Mutating an antibody Fv against a Flavobacteriaceae glyoxylase family protein

The target, a glyoxylase family protein or one domain of it: MIKRDTVMRVGRPTDHLEEITKMYVEGLGFEVIGGFDGHSNFSGRMVGHPKHHYHLEFTTHTNEKAGRAPSLENLLIFYVSNETEYKNAISRISNSGFKKVKSFNPYWEGGAQTFEDLDGYRVVINNGESPF

The starting Fv: VH: QVQLQQSDAELVKPGASVKISCKASGYPYDVFEIHWVKQKPEQGLEWIGYIVNGIDLLKYNEKFKGKATLTADKSSSTAYMQLNSLTSEDSAVYFCKMGAVDYWGQGTTLTVSS VL: DIVMTQSQKFMSTSLGNRVSVTCKASQNVFKDLAWFQQKPGQSPKTLIYSATKRDSGVPDRFTGSGSGTDFTLTINNVQSEDLAEYFCQQYEEYPLTFGGGTKLEIK

The two are predicted to dock like this:
Amino acid sequence: MIKRDTVMRVGRPTDHLEEITKMYVEGLGFEVIGGFDGHSNFSGRMVGHPKHHYHLEFTTHTNEKAGRAPSLENLLIFYVSNETEYKNAISRISNSGFKKVKSFNPYWEGGAQTFEDLDGYRVVINNGESPF
Amino acid sequence: QVQLQQSDAELVKPGASVKISCKASGYPYDVFEIHWVKQKPEQGLEWIGYIVNGIDLLKYNEKFKGKATLTADKSSSTAYMQLNSLTSEDSAVYFCKMGAVDYWGQGTTLTVSS
Amino acid sequence: DIVMTQSQKFMSTSLGNRVSVTCKASQNVFKDLAWFQQKPGQSPKTLIYSATKRDSGVPDRFTGSGSGTDFTLTINNVQSEDLAEYFCQQYEEYPLTFGGGTKLEIK
Repeated sequence: MIKRDTVMRVGRPTDHLEEITKMYVEGLGFEVIGGFDGHSNFSGRMVGHPKHHYHLEFTTHTNEKAGRAPSLENLLIFYVSNETEYKNAISRISNSGFKKVKSFNPYWEGGAQTFEDLDGYRVVINNGESPF
Repeated sequence: QVQLQQSDAELVKPGASVKISCKASGYPYDVFEIHWVKQKPEQGLEWIGYIVNGIDLLKYNEKFKGKATLTADKSSSTAYMQLNSLTSEDSAVYFCKMGAVDYWGQGTTLTVSS
Repeated sequence: DIVMTQSQKFMSTSLGNRVSVTCKASQNVFKDLAWFQQKPGQSPKTLIYSATKRDSGVPDRFTGSGSGTDFTLTINNVQSEDLAEYFCQQYEEYPLTFGGGTKLEIK
């Protein structure tokens, strides 16, 4: 079924397709790896690293509003354990239109910083190794 | 299979401008990054910049600002690089490529000669 | 700008041998390093991305290693078709920058 090398795509709806795409490209250092316009009333932009095991897709619908994130707990979490790498990631995301916010879950207040995009979805940059 | 087909070799005079094309085919999406690279014999490879075909997102190497202008036509899946005020230092092979580390075009040789 | 240095401009070897091409970055590029092969009269072809991962269709005798500032492309069991120039490229930050290249000759 889902295997060790199966690629994961994380889909996120938006009403601000071009702006959210630029925000993640600039803030997280992703490349635009694909996109489309006007396919079954959707347009999409895919961002990620070349040939990586995950990427994000932002979509917008012609006739339906995406609105904002449904809760403060919709997180993308990046483990950046190297101290220099962590500081660089924080600086980059801070200068790309993300707003630094207090985490709803206090677990992410220790050794991590939480950022909110223009749609209210949140990104956590954690200064630790993945526990797995 | 993804292919990047570049326009033919150019022989031009100093002070002229040239526009090199790069047409993508076989890629399942019509929005993607096209990068441009200059190769001179004995001097290696230099990154010029990229443009995202289909959205207003581009970046230049500071060395090439004012020299190169990147554009794209989404409907034809074609990216363009215009080089201005040509000198002999602009004589090189120019490549387009898809993404930072992926598919390369066949190259376009530019010769600037009086 | 991140300077990428390939200290060996030329390397000579015999069929079946192992060769190593080195690349040094002027600052930490983590694993954002690619290797390209350019055969005479051809455009570059991607061999390795993410420092260690082979691109699709690349023979397993090509291996990449290293992280940070020091990187190596190793070619095991060198074949006649490996006559080419080999470049490293960092993609950690803009401008993207390349090593000066290493020409592999097969005697």

The site centers on the target strand from E31 to D37, with R45 and M46 nearby, a helix carrying E18, K22 and V25, and a loop carrying P50 and K51. Initially CDR-H1 runs along the strand, CDR-H2 reaches the helix, and CDR-H3 and the light chain meet the loop. Antibody residues carry H: or L: and are numbered sequentially along each chain, not by Kabat; target residues have no prefix.

All structures and binding effects here are computed, not measured. Each variant is compared with the parent, the best design up to that point.

1. H:Y27L is predicted to be damaging. The CDR-H1 tyrosine hydrogen bonds to the backbone of I33, whereas leucine has no polar group and makes no lasting contact. H:E33 also stops packing against V32, so the cost may involve how the loop sits as well as the lost bond.

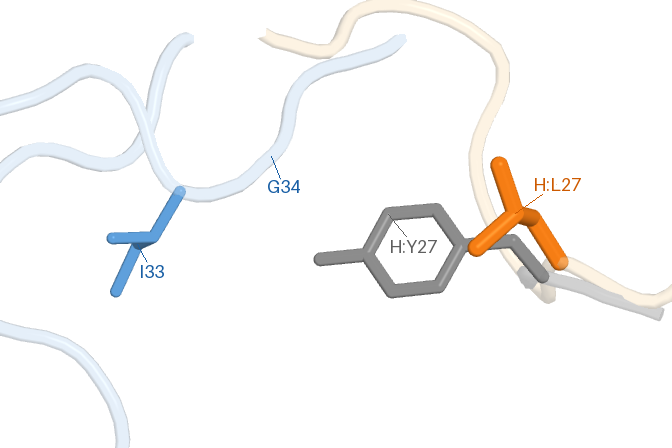
H:Y27L near I33 and G34, with the old side chain in gray, the new one in orange and target residues in blue. These views use one predicted model apiece and draw its polar contacts as dashes; only those that persist from model to model count as bonds in the text.

2. H:I55V with H:G99D is predicted to be tolerated, and the parent stays. The shorter valine in CDR-H2 keeps R45 but loses E18, while the CDR-H3 aspartate puts a negative charge near E31. H:E33 and H:V101 lose packing, and H:A100 gains some against I33. The contacts look poorer overall and do not explain the even result.

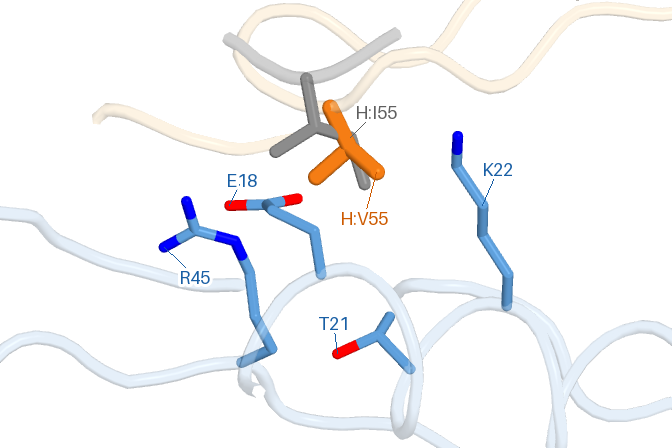
H:I55V with E18, T21, K22 and R45.

3. H:D30Q makes no clear difference in the prediction and is not kept. Both residues hydrogen bond to G35 from backbone to backbone, an interaction that needs no particular side chain.

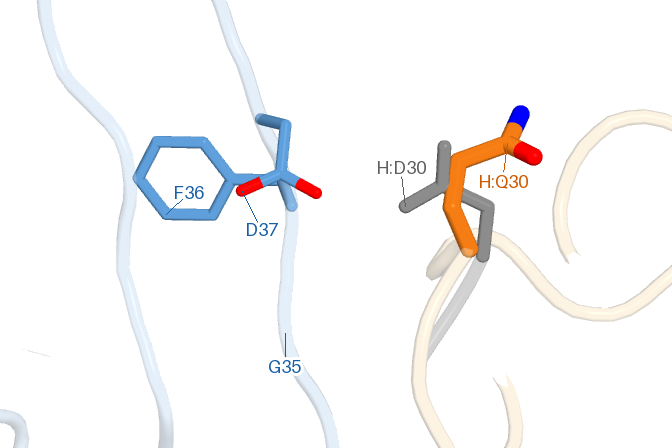
H:D30Q beside G35, F36 and D37.

4. The combination of H:V31I, H:E33Q, H:I55M and H:G99L comes out ahead in the prediction and becomes the parent. Glutamine replaces a like-charge encounter with E31 by a hydrogen bond and keeps the bond to the V32 backbone. Leucine packs against I33, where glycine had no side chain to offer. Methionine trades E18 for V32 while keeping R45, and H:I31 repeats the valine's contacts. Charge relief and added packing are both plausible causes, but no mutation is isolated.

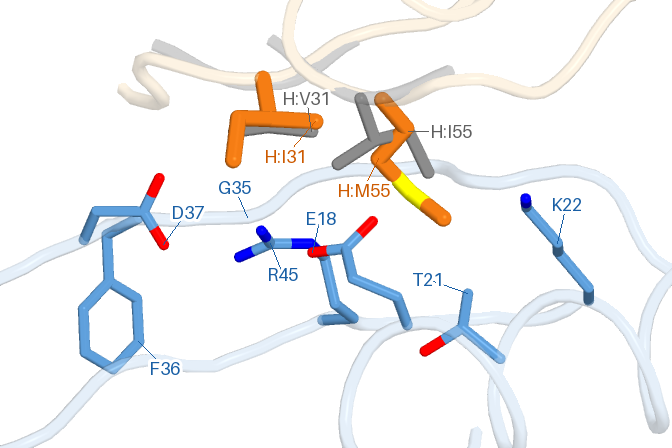
H:V31I and H:I55M among E18, T21, K22, G35, F36, D37 and R45.

5. L:F30S is predicted to be tolerated, leaving the parent unchanged. This CDR-L1 phenylalanine lies against E85 in the starting model but has no stable contact in the current parent. Serine has none either, so there seems to be little to lose.

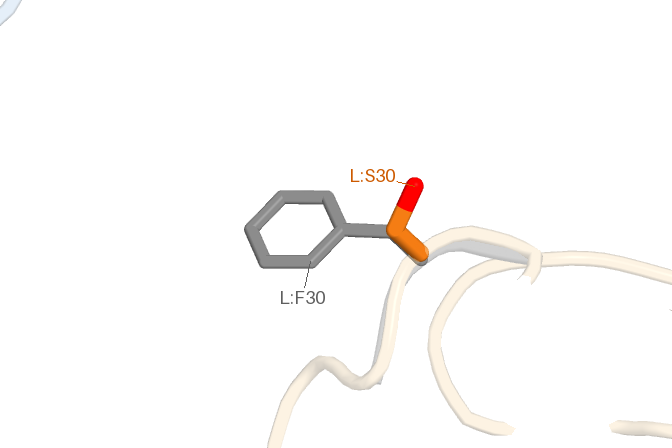
L:F30S, with the old binder laid onto the new pose and no target residue close enough to draw.

6. Together, H:I31V and H:V101I are predicted to be advantageous, and both carry forward. Position H:31 keeps the same contacts with G35 and R45. In CDR-H3, H:V101 has no persistent contact in the parent, while the longer isoleucine reaches P50 and K51. H:M55 also picks up K22. Nonpolar packing on the proline ring and lysine chain is the likelier explanation, though the pair is not separated.

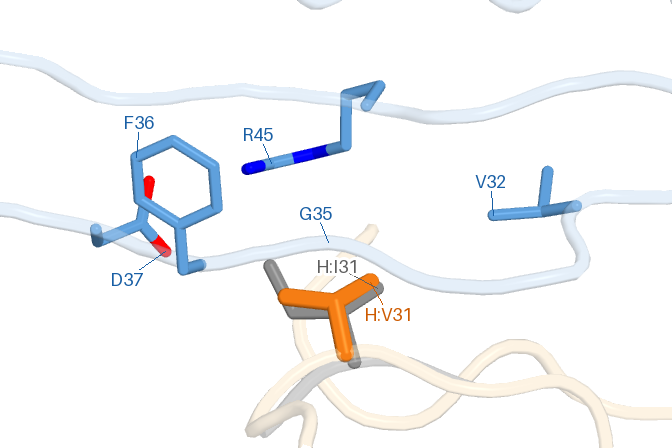
H:I31V with V32, G35, F36, D37 and R45.

7. The variant with H:Y29G, H:L57I and H:L99I comes out behind in the prediction. Glycine gives up the tyrosine's hydrogen bond to R9 and its packing over G34, G35 and M46. H:I57 loses V25, and H:I99 exchanges E31 and I33 for K51 while keeping P50. Elsewhere, H:M55 and H:D56 let go of K22, and H:D30 approaches the like-charged D37. The losses are too widespread to blame on one mutation.

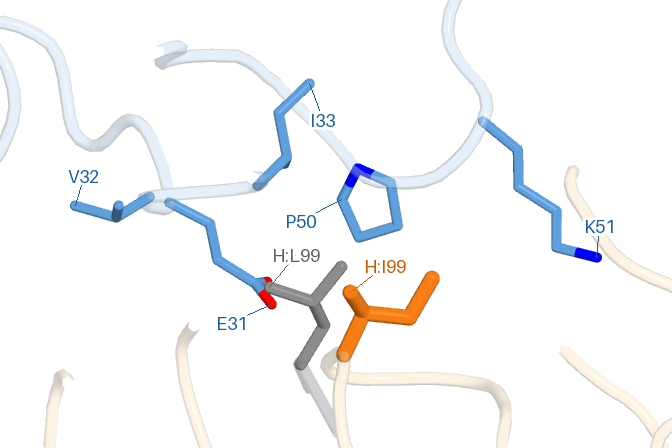
H:L99I with E31, V32, I33, P50 and K51.

8. Combining H:Y29R, H:G54N, H:L99D and L:F30W is predicted to be damaging. Arginine keeps only G34 and cannot accept a hydrogen bond from R9 as tyrosine can. Aspartate retains P50 but leaves E31 and I33, and H:Y27 loses its bond to I33. New hydrogen bonds from H:N54 to D37 and L:W30 to E85 apparently do not make up for this looser hold on the strand.

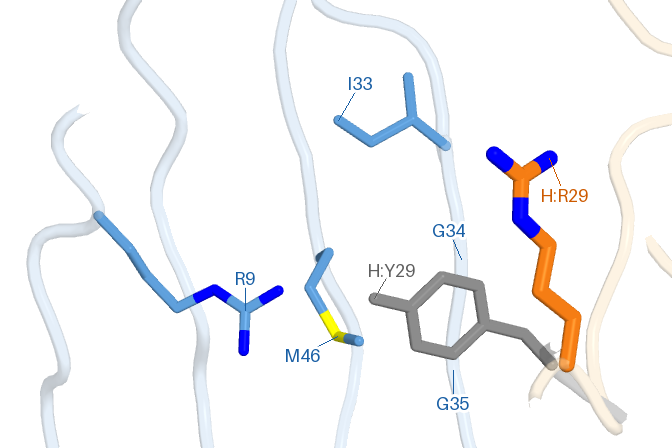
H:Y29R with R9, I33, G34, G35 and M46.

9. H:D30T, H:V31L, H:M55S and H:L99Q together come out far behind in the prediction. Threonine and leucine keep the backbone bonds to G35, but serine abandons the methionine's whole patch of E18, T21, K22, V32 and R45. Glutamine swaps packing for a bond to the I33 backbone. The pose shifts, with H:Y27 losing I33 and H:Y29 losing R9 and G34. Shrinking H:55 is a reasonable suspect, though it is not tested alone.

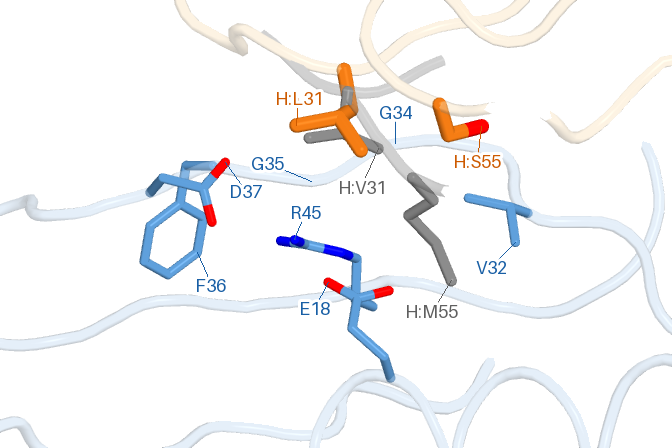
H:V31L and H:M55S with E18, V32, G34, G35, F36, D37 and R45.

10. On its own, H:L99R is predicted to be tolerated, and leucine stays. Arginine no longer packs on E31, and H:M55 loses K22. However, its long aliphatic stem still lies against I33 and P50, and it adds a hydrogen bond to the I33 backbone. A charged residue can apparently serve here if it preserves that packing.

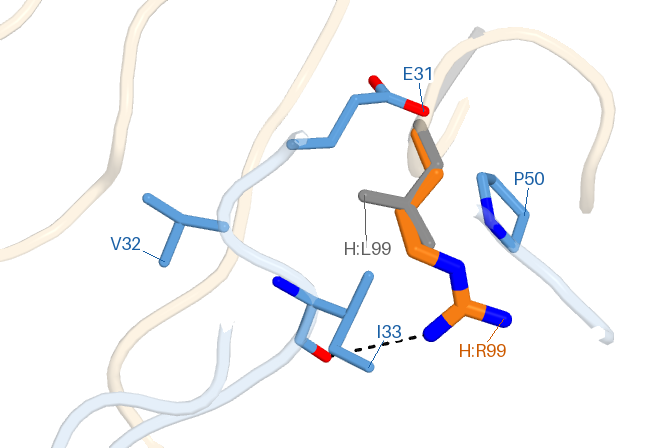
H:L99R with E31, V32, I33 and P50.

11. The pair H:F32Q and H:V52L is predicted to be severely damaging. Little changes at the mutated positions: phenylalanine only grazes the target's V32, glutamine makes no stable contact, and H:52 packs on V32 either way. The losses are next door, where H:Q33 gives up its hydrogen bonds to E31 and V32, and H:H35 its bond to E31. Either removing the ring or enlarging H:52 may displace these neighbors.

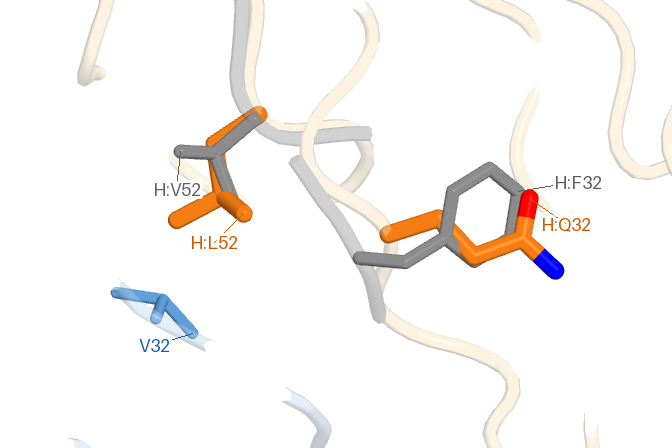
H:V52L and H:F32Q near the target's V32.

12. With H:Y27W, H:Y50L and L:Y49P, the design comes out behind in the prediction. Tryptophan merely brushes I33 without the tyrosine's hydrogen bond, H:50 loses a marginal contact with V25, and H:Y29 loses its bond to R9. L:P49 still packs on K51, although a framework proline could strain the backbone. Any of these may contribute.

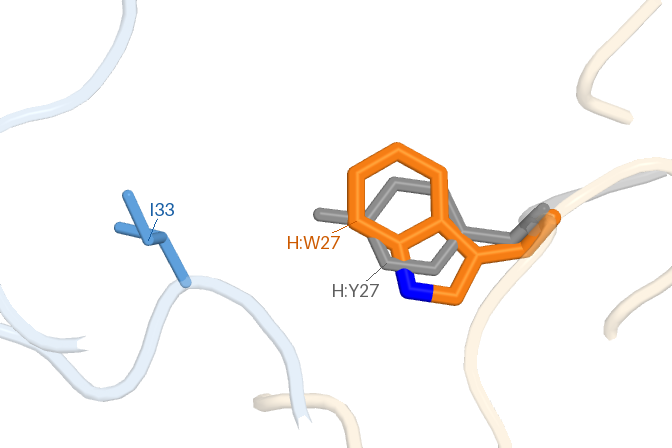
H:Y27W beside I33.

13. The set H:Y29N, H:D56P, L:F30V and L:Y94M is predicted to be tolerated and is not kept. Asparagine loses R9 and M46 but stays against G34 and hydrogen bonds to the G35 backbone. Proline trades a backbone bond to K22 for packing on E18. L:V30 keeps E85 but not N82 or T84, and L:94 loses a faint touch on E31. The new contacts may offset the lost ones.

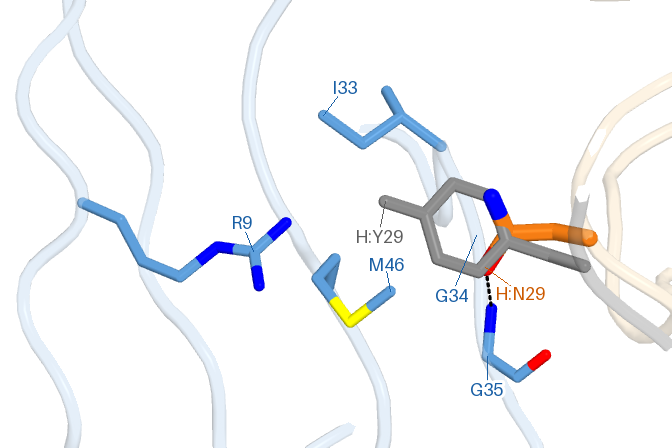
H:Y29N with R9, I33, G34, G35 and M46.

14. H:Q33Y, H:M55I and H:I101V are jointly predicted to be severely damaging. The parent's contacts at these positions cannot be compared with new ones, because the variant has no reliable modelled pose. H:I55 and H:V101 both occur in the starting design, which casts suspicion on the bulky tyrosine where glutamine bonds to E31 and V32. That remains an inference.

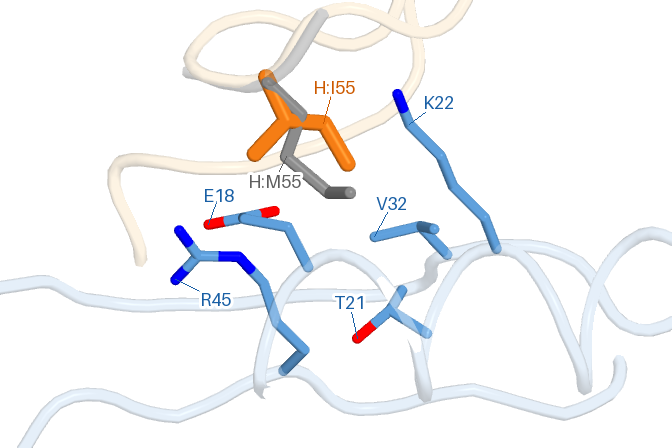
H:M55I with E18, T21, K22, V32 and R45.

15. H:D30S is predicted to be advantageous and joins the parent. The backbone bond to G35 is unchanged, so the contacts do not explain the gain. Removing an acid near D37 could help, but the earlier glutamine does that too, with no predicted benefit in the starting design. Serine's small size or the changed surroundings may matter.

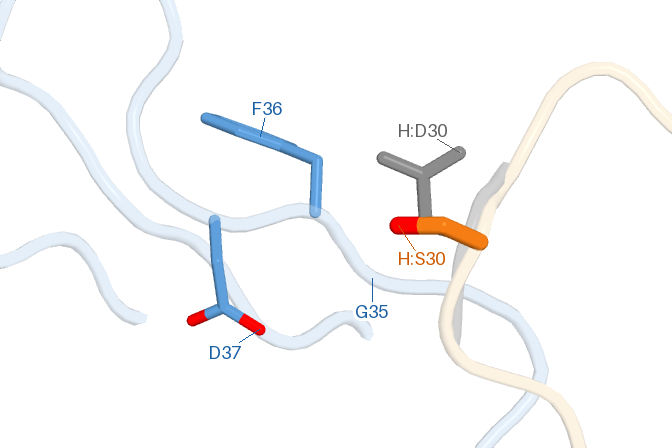
H:D30S beside G35, F36 and D37.

16. The variant carrying H:Y27G, H:V31I and H:A100S comes out ahead in the prediction, and all three are kept. Serine retains the backbone bond to E31 and adds another through its hydroxyl, a good partner for a carboxylate. H:31 keeps its contacts. Glycine loses the bond to I33, so that bond is dispensable in this setting. H:S100 is the most visible improvement, but its share is unknown.

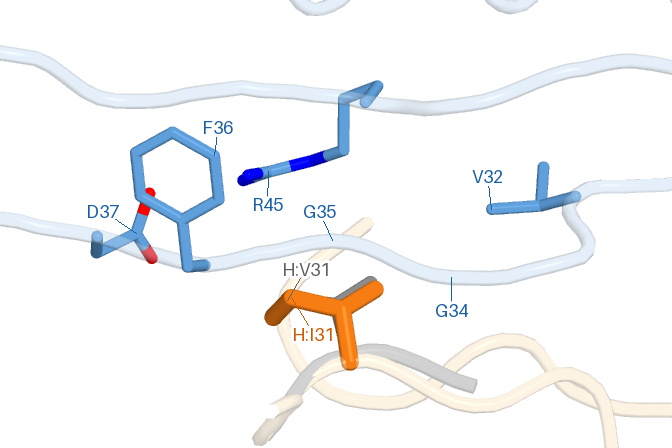
H:V31I with V32, G34, G35, F36, D37 and R45.

17. H:I31R is predicted to be damaging. Arginine keeps the contacts with G35 and R45 and forms a salt bridge to D37, but the framework residue H:K74 loses its own bridge to D37. The new positive charge also sits close to R45. Swapping one bridge for another while adding repulsion probably accounts for the loss, despite a new backbone bond from H:Q33 to V32.

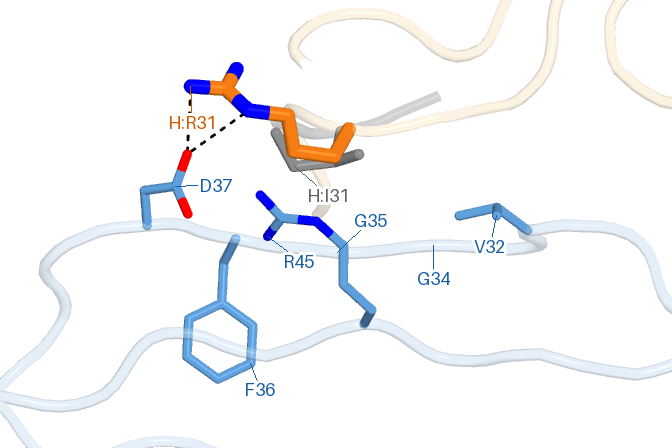
H:I31R with V32, G34, G35, F36, D37 and R45.

The best design is variant 16, which comes out far ahead of the start in the prediction and has a confidently modelled interface. It carries H:Y27G, H:D30S, H:V31I, H:E33Q, H:I55M, H:G99L, H:A100S and H:V101I, with the light chain unchanged.

Final sequence: VH: QVQLQQSDAELVKPGASVKISCKASGGPYSIFQIHWVKQKPEQGLEWIGYIVNGMDLLKYNEKFKGKATLTADKSSSTAYMQLNSLTSEDSAVYFCKMLSIDYWGQGTTLTVSS VL: DIVMTQSQKFMSTSLGNRVSVTCKASQNVFKDLAWFQQKPGQSPKTLIYSATKRDSGVPDRFTGSGSGTDFTLTINNVQSEDLAEYFCQQYEEYPLTFGGGTKLEIK

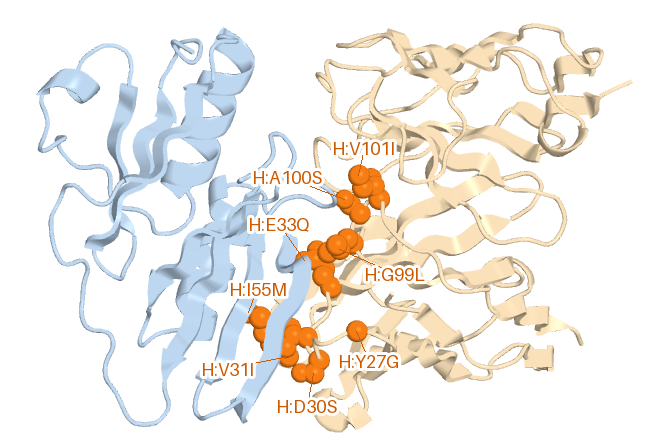
The final complex, with the target in pale blue, the binder in pale orange and side chains that differ from the start as orange spheres.

For this target, the predictions favor a binder that pairs its backbone with G35 and surrounds E31 with neutral hydrogen-bonding groups. That means serine at H:30, valine or isoleucine at H:31, and H:Q33, H:H35 and H:S100 around the glutamate. Tyrosine at H:29 covers G34, G35 and M46 and reaches R9, although asparagine is tolerated in one combination.

On either side, the favored designs have methionine at H:55 between the helix and R45, leucine at H:57 on V25, leucine or arginine at H:99 across I33 and P50, and isoleucine at H:101 on P50 and K51. They retain the salt bridges from H:K74 to D37 and from H:D102 and L:D55 to K51. L:30 appears permissive, and H:27 need not be tyrosine.

The clearest things to avoid are arginine at H:31 and, at least in the starting design, leucine at H:27. The largest predicted losses come from combinations that put tyrosine at H:33, put serine at H:55, or alter H:F32 and H:V52 together, so treat those changes with caution even though none is tested alone.